Biochemist: A tryptophan on a strand stands out at this site, on a DUF2004 domain-containing protein from Alphaproteobacteria.

The target is: MSIDERERDAREKIKALYGTPEGEFGPTLFVSHHKEELETDYWTDTYSTDAPTAEQILDSLVLVDTWSSEDDDNVDTYDFSLPNEATNYLLSARFEDGEVVEVSMES

The starting nanobody is: QVQLQESGGGLVQPGGSLRLSCAASGFLVSDYDLRWYRQAPGEEREFVAFILGKDDLTNYADSVKGRFTISRDNGKNTLYLQMNSLKPEDTAVYFCVAKLRGTPESWGQGTQVTVSS

Predicted complex (target, then binder):
Amino acid sequence: MSIDERERDAREKIKALYGTPEGEFGPTLFVSHHKEELETDYWTDTYSTDAPTAEQILDSLVLVDTWSSEDDDNVDTYDFSLPNEATNYLLSARFEDGEVVEVSMES
Amino acid sequence: QVQLQESGGGLVQPGGSLRLSCAASGFLVSDYDLRWYRQAPGEEREFVAFILGKDDLTNYADSVKGRFTISRDNGKNTLYLQMNSLKPEDTAVYFCVAKLRGTPESWGQGTQVTVSS
């Protein structure tokens, strides 16, 4: 199970959770918060629009860290954020038994 | 060593108020993401509220919006949950949780809140 496969699975899960009850305080809040708080220039400079879709935003996420939730050598957590260091918030996806079991918004 | 201790729970009548405290030691509450969860007997743990980042971004579960307020006092190194207009369905053990990015989260032991006449 490679890091590239887990990164892909995490990105897919983040998008799938958007707009669902399970994703309310993760991907859904992440998108709505940044649409409200970041300036129009960030959107036009980064996405060539002042009103990107949620899909455009979530497709653009950058992997910024990987780590172990159990303080061991098993990397099971993948942290994503917006391009160009626009925010100190991230979406954190955690794996158990090869599946993403949690996506949370963190700072 | 990160430690959290909840207090302020108890028995209260419907419509009453309680203020839960979560005293932190071994870290500064200003550096951590802070959350409240609750768990009623035989039920899964339920998210209640969080306060994230230096800008104090807050959010609440729909079941408590408008009635509960999360806050922190950095001078006292303490997280709070103000609970107003309490209902029997708010009966649960309430837990505070602290999270620093890139590290495992830490949980308190919980404090019982019982809303009953």
């Amino acid at each position: 199970m490679s890091i590239d496969e887990r990164e892909r699975d995490a990105r897919e899960k983040i998008k799938a959770l958007y707009g669902t009850p399970e994703g309310e305080f993760g991907p859904t809040l992440f998108v709505s918060h940044h649409k409200e708080e970041l300036e129009t220039d960030y959107w036009t400079d980064t996405y060539s629009t002042d009103a990107p879709t949620a899909e455009q935003i979530l497709d653009s996420l950058v992997l910024v860290d990987t780590w172990s939730s159990e303080d061991d050598d098993n990397v099971d957590t993948y942290d994503f954020s917006l391009p160009n260091e626009a925010t100190n918030y991230l979406l954190s996806a955690r794996f158990e038994d090869g599946e993403v079991v949690e996506v949370s918004m963190e700072s | 060593q990160v430690q959290l201790q909840e207090s302020g729970g108890g028995l209260v009548q419907p419509g009453g108020s309680l203020r839960l405290s979560c005293a932190a030691s071994g870290f500064l509450v200003s550096d951590y993401d802070l959350r409240w969860y609750r768990q009623a007997p035989g039920e899964e743990r339920e998210f209640v509220a969080f306060i994230l980042g230096k800008d104090d971004l807050t959010n609440y579960a729909d079941s408590v919006k408008g009635r509960f307020t999360i806050s922190r006092d950095n001078g006292k190194n303490t997280l709070y949950l103000q609970m107003n207009s309490l209902k029997p369905e708010d009966t649960a053990v309430y837990f505070c949780v602290a999270k620093l990015r890139g590290t495992p989260e830490s949980w308190g032991q919980g404090t019982q809140v019982t809303v009953s006449s």

Structural biologist: That is the target's Trp67. All structures and changes in binding here come from prediction, not measurement. Numbering runs sequentially along each chain, without an antibody scheme.

Biochemist: What does D55E+K99R do? The binder's Asp55, in CDR2, grazes the target's Tyr89. Lys99, in CDR3, rests on Trp67 and forms a salt bridge with Glu106.

Structural biologist: It ranks better and becomes the incumbent. Glu55 packs against Tyr89 and hydrogen-bonds to it. Arg99 bridges Glu102 and Glu106, while the binder's Arg35 also pairs with Glu106. Extra reach may help at both positions.

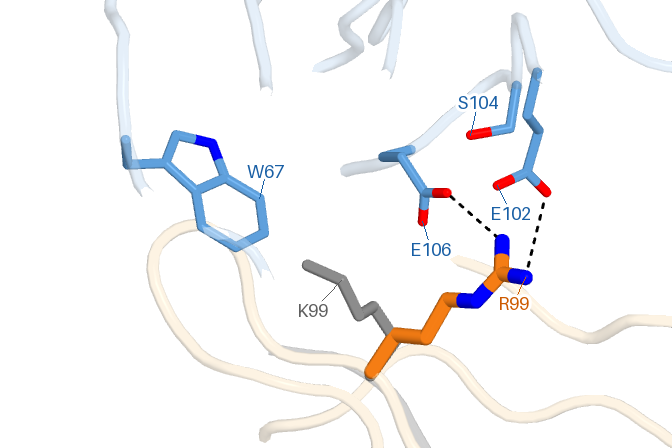
K99R near the target's Trp67, Glu102 and Glu106, with the old side chain gray, the new orange and the target blue. Only one of the repeated predictions is pictured each time, with dashes for its possible hydrogen bonds; the description keeps to bonds found in a majority of the models.

Biochemist: And E55D+R99K+T103Q, reversing both edits and replacing CDR3's Thr103, which brushes Trp67?

Structural biologist: That is predicted to bind more weakly. The Tyr89 hydrogen bond, the Glu102 bridge and Arg35's bridge disappear. Gln103 still only brushes Trp67, so the reversals are the likelier cause.

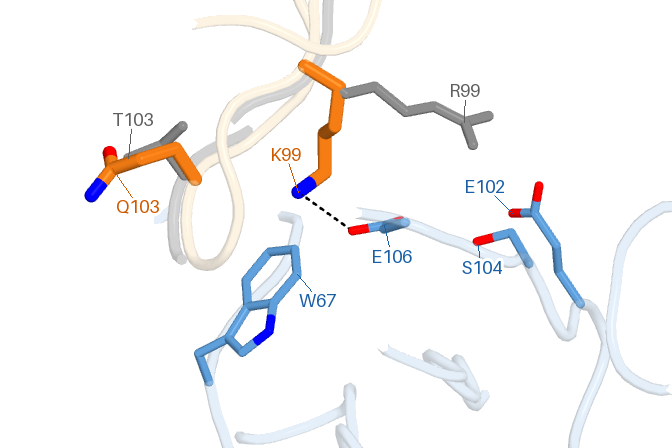
R99K+T103Q near the target's Trp67, Glu102 and Glu106.

Biochemist: Next is D33Y+G102I. Asp33, in CDR1, hydrogen-bonds to the target's last residue, Ser107, though it sits near the like-charged Glu106. The binder's Gly102 skims Trp67.

Structural biologist: It ranks far worse, with no reliable pose. Tyrosine may be too bulky beside Ser107, but Ile102 could also contribute.

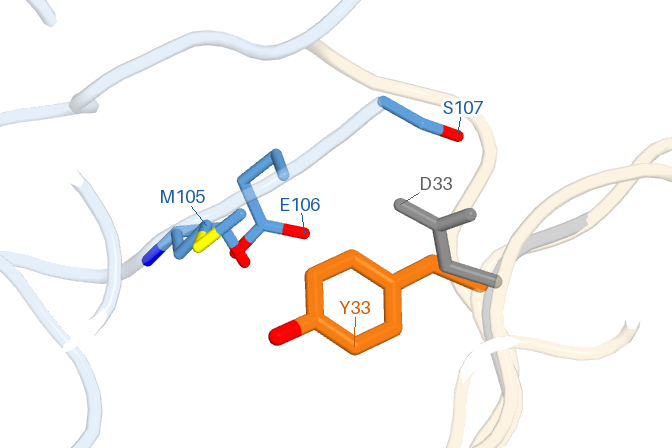
D33Y overlaid on the incumbent's pose, by the target's Met105, Glu106 and Ser107.

Biochemist: What about L52K+P104L? Leu52 lies against the target's Tyr89 and Met105, and Pro104 against its Ser69–Asp71 loop.

Structural biologist: Predicted binding is much weaker, and the binder's placement is uncertain. Burying a charge against greasy side chains is probably costly, and losing proline may loosen CDR3.

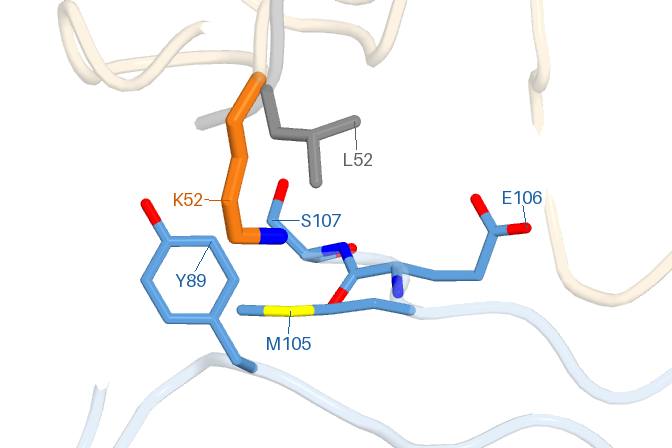
L52K overlaid on the incumbent's pose, by the target's Tyr89 and Met105.

Biochemist: E55D+R99Y+T103R alters the binder's contacts with Tyr89, the two glutamates and Trp67.

Structural biologist: This variant ranks far worse and has no dependable pose. Tyrosine cannot form Arg99's salt bridges, which is one plausible reason.

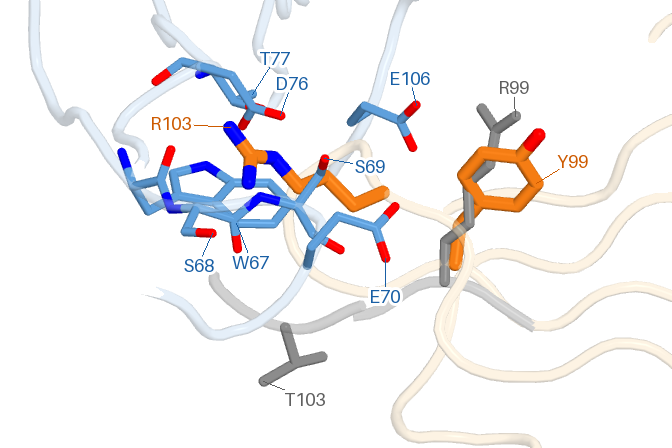
R99Y+T103R overlaid on the incumbent's pose, near the target's Trp67, Glu70 and Glu106.

Biochemist: How does E55D+R99D+T103Q fare at those same positions?

Structural biologist: Far worse in the ranking. Asp55 keeps a hydrogen bond to Tyr89, but Asp99 faces Glu106, and repulsion seems likely. Arg35 loses its bridge, and the binder's Arg101 leaves Asn88 and Leu90 for Asp79 and Glu106.

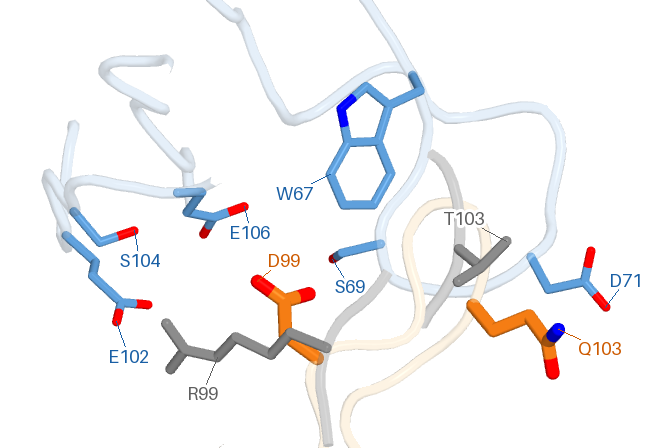
R99D+T103Q near the target's Trp67, Glu102 and Glu106.

Biochemist: Then D33Y+E55L+T103Y, at the residues touching Ser107, Tyr89 and, lightly, Trp67?

Structural biologist: It is predicted to bind much more weakly, and no convincing pose emerges. Both Tyr33 variants behave this way, which casts suspicion on that edit without isolating it.

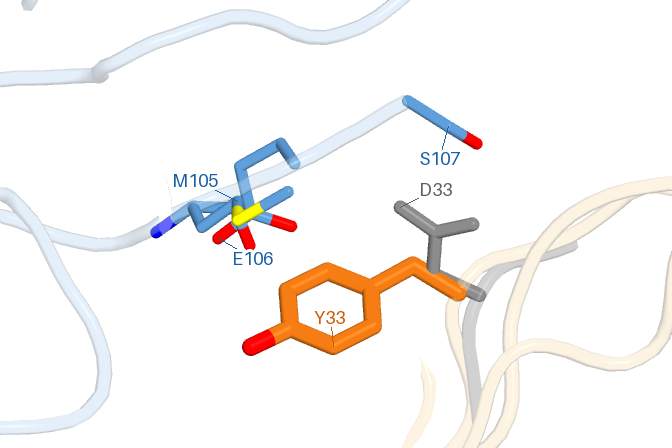
D33Y overlaid on the incumbent's pose, beside the target's Glu106 and Ser107.

Biochemist: D33P+N59R changes the Ser107 partner again, along with CDR2's Asn59, which packs against the target's Phe25 and Leu29.

Structural biologist: The pair ranks far worse. The pose shifts, Pro33 contacts only Glu106, and Arg59 keeps only Phe25. Losing the hydrogen bonds to Ser107 may unseat the binder.

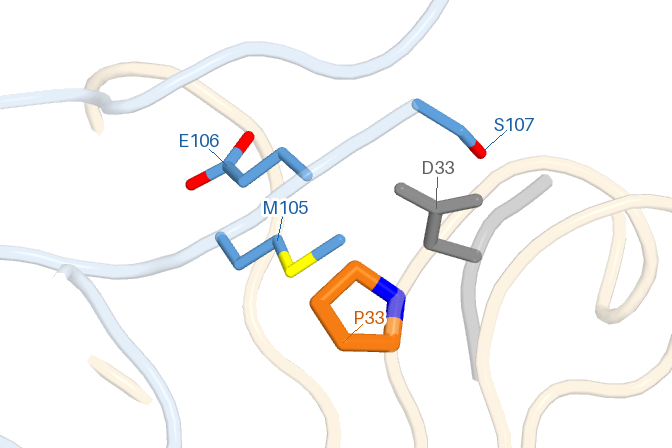
D33P with the target's Met105, Glu106 and Ser107.

Biochemist: What of R35N+G102R+T103E? Arg35, in CDR1, holds Met105's backbone and Glu106, while the other two only graze Trp67.

Structural biologist: Weaker binding is predicted. Arg102 packs against Trp67, bridges to Asp65 and hydrogen-bonds to Thr66's backbone. However, Asn35 makes no lasting contact and Arg99 loses both bridges, which apparently outweighs those gains.

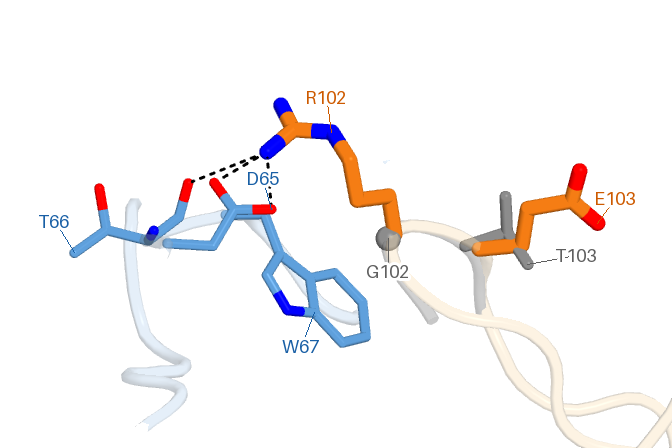
G102R+T103E near the target's Asp65, Thr66 and Trp67.

Biochemist: Now E55M+L57F+R101N. Glu55 bonds to Tyr89, and CDR2's Leu57 touches His33 and Tyr89. Arg101 lies on Leu90 and hydrogen-bonds to the backbones of Asn88 and Ser107.

Structural biologist: It ranks far worse. Phe57 adds contacts with Leu29 and Met105, but Met55 hardly reaches Tyr89, and Asn101 trades both backbone bonds for one to Asp79. The lost hydrogen bonds probably dominate.

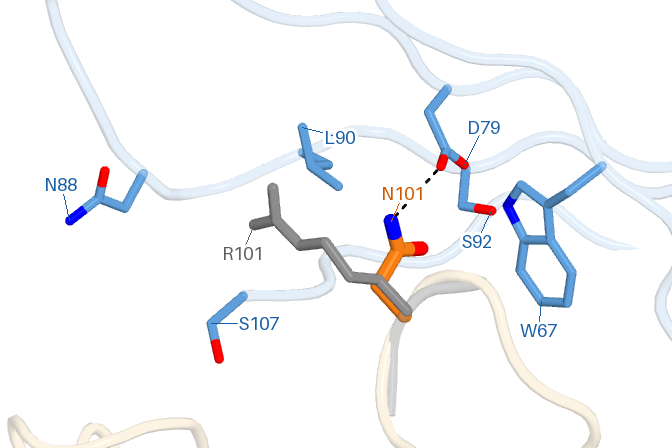
R101N with the target's Asp79, Asn88, Leu90 and Ser107.

Biochemist: And D33S+E55Y+G102Y, where the old residues meet Ser107, Tyr89 and, faintly, Trp67?

Structural biologist: That is predicted to bind far more weakly. Tyr102 engages Asp65 and Trp67, but Tyr55 finds no steady partner, Ser33 bonds to Glu106 instead of Ser107, and Arg101 loses its backbone bonds. Even a small residue at 33 seems a poor substitute, though the edits are entangled.

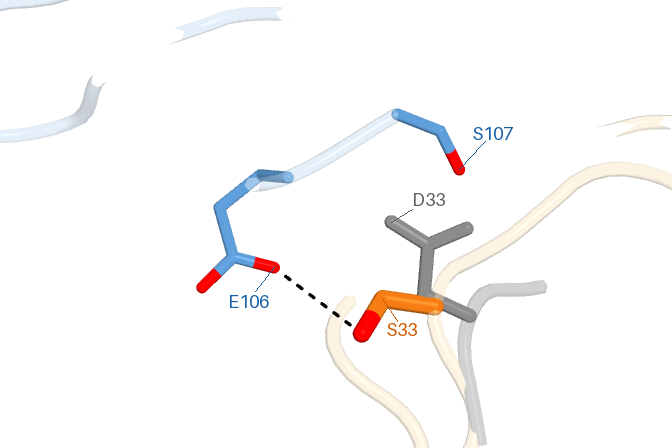
D33S beside the target's Glu106 and Ser107.

Biochemist: In K54P+L100R+G102H, the binder's Lys54 and Leu100 have no stable target contact, and Gly102 skims Trp67.

Structural biologist: Predicted to bind more tightly, it takes over as the incumbent. His102 hydrogen-bonds to Asp65 and packs against it and Trp67, while Pro54 just brushes Asn88 and Arg100 brushes Trp67. Histidine makes the clearest new contacts, but loop stiffening or added positive charge could contribute.

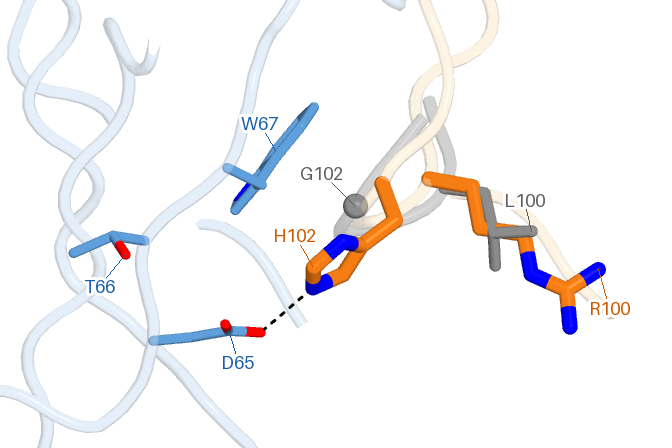
L100R+G102H near the target's Asp65, Thr66 and Trp67.

Biochemist: N59D+R101T+P104L replaces the residues against Phe25 and Leu29, against Asn88, Leu90 and Ser107, and against the Ser69 loop.

Structural biologist: It ranks worse. Asp59 loses Leu29, and Leu104 keeps only Ser69. Thr101 stays on Leu90 and bonds to Asp79 and, through its backbone, to Ser107, but loses Asn88. Several small losses may add up.

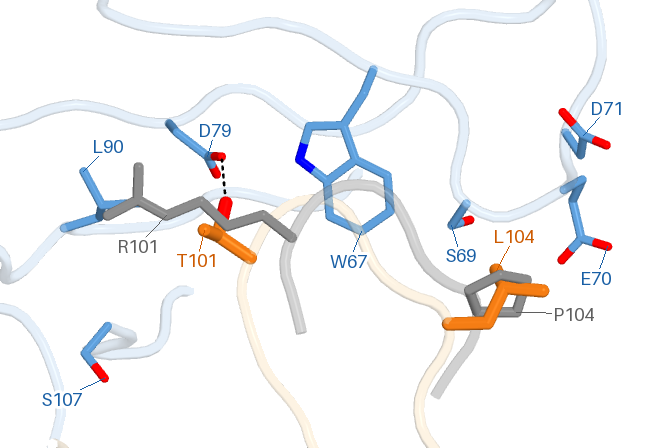
R101T+P104L near the target's Ser69, Asp71, Asp79, Leu90 and Ser107.

Biochemist: What about R100K+R101L? Arg100 only brushes Trp67, while Arg101 has its backbone bonds and Leu90.

Structural biologist: Much weaker binding is predicted. Lys100 brushes Trp67 as before, and Leu101 retains Leu90 but neither hydrogen bond. Packing alone seems insufficient at 101.

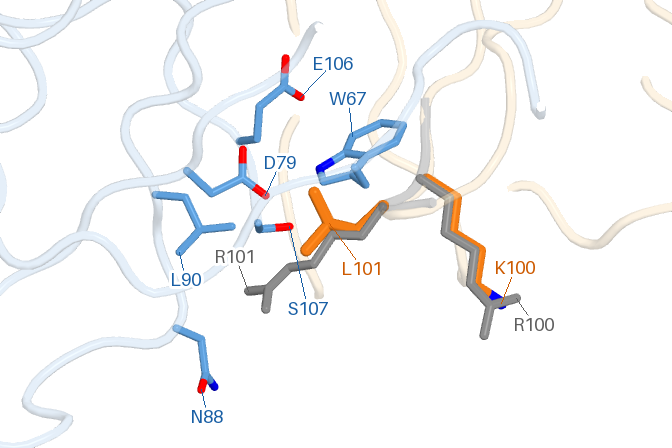
R100K+R101L near the target's Trp67, Asn88, Leu90 and Ser107.

Biochemist: Take L34F+F50L+L57F. Leu34, in CDR1, has no steady target contact, Phe50 in CDR2 rests on Leu29, and Leu57 on His33 and Tyr89.

Structural biologist: This ranks better and is the new incumbent. Phe57 spans Leu29, His33 and Met105, giving up Tyr89. Leu50 scarcely touches Leu29, Asn59 loses Phe25, and Phe34 stays off the target. The broader ring at 57 may cover this mostly hydrophobic patch better, although it also appears in the far worse variant carrying Met55 and Asn101.

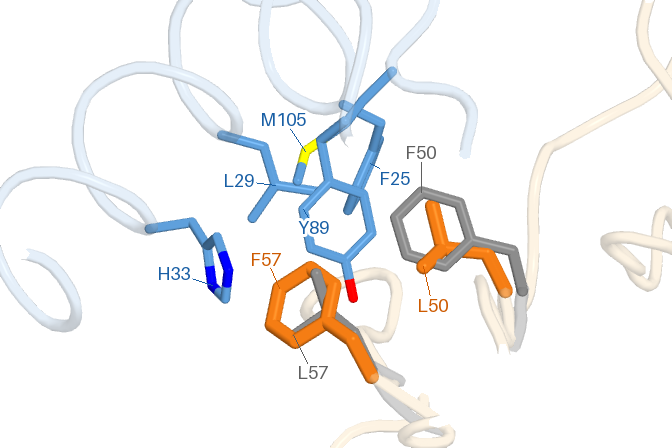
F50L+L57F near the target's Leu29, His33, Tyr89 and Met105.

Biochemist: And L50Y+L52S+P104Y? Leu50 grazes Leu29, Leu52 sits on Tyr89 and Met105, and Pro104 on the Ser69 loop.

Structural biologist: It ranks far worse, without a trustworthy pose. Serine presumably gives up Leu52's hydrophobic packing, and either tyrosine might crowd its neighbors.

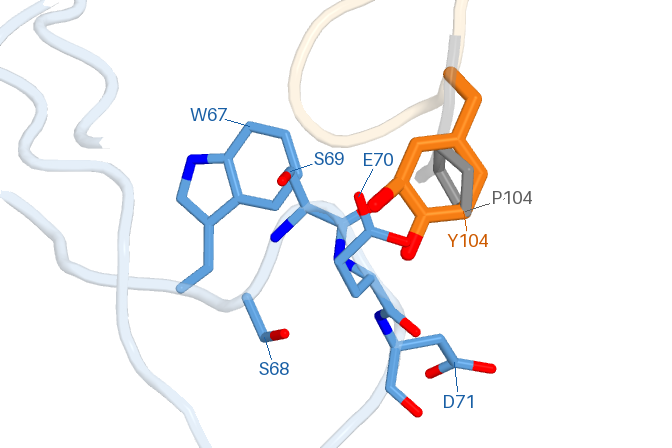
P104Y overlaid on the incumbent's pose, by the target's Trp67 and Ser69–Asp71 loop.

Biochemist: Which design comes out best overall?

Structural biologist: The one carrying L34F+F50L+K54P+D55E+L57F+K99R+L100R+G102H. It ranks far better than the start, and its interface is confidently predicted.

Its sequence is: QVQLQESGGGLVQPGGSLRLSCAASGFLVSDYDFRWYRQAPGEEREFVALILGPEDFTNYADSVKGRFTISRDNGKNTLYLQMNSLKPEDTAVYFCVARRRHTPESWGQGTQVTVSS

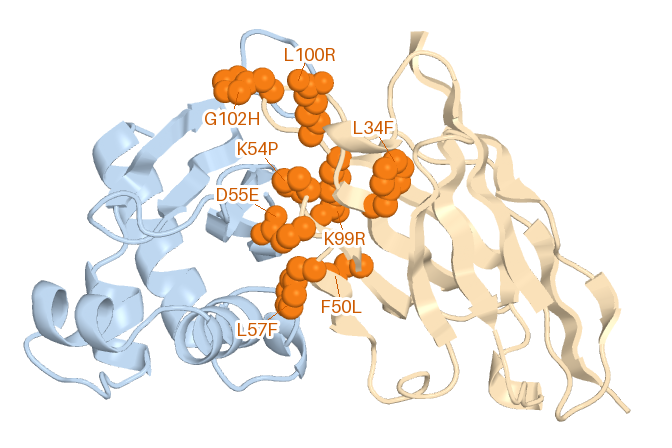
The final complex, with the target pale blue, the binder pale orange and side chains differing from the start as orange spheres.

Biochemist: So what does this target want from a binder?

Structural biologist: The predictions favor a polar grip on the end of its chain. That means Asp33, the Gly53 backbone and Arg101 hydrogen-bonding to Ser107, with Arg35 and Arg99 meeting the nearby glutamates. They also favor hydrophobic Phe47, Leu52 and Phe57 over the target's Phe25, Leu29, Tyr89 and Met105, and Glu55 reaching Tyr89. On the Trp67 side, they favor a residue at 102 that both packs and bonds to Asp65, as histidine does, with Pro104 against the neighboring loop.

They argue against replacing Asp33, Arg35, Arg101 or Pro104, putting polar residues at 52, or removing the positive charge at 99. Since every variant combines edits, these preferences remain inferences. Repeatedly, though, new contacts fail to make up for disrupting the network around Glu106 and Ser107.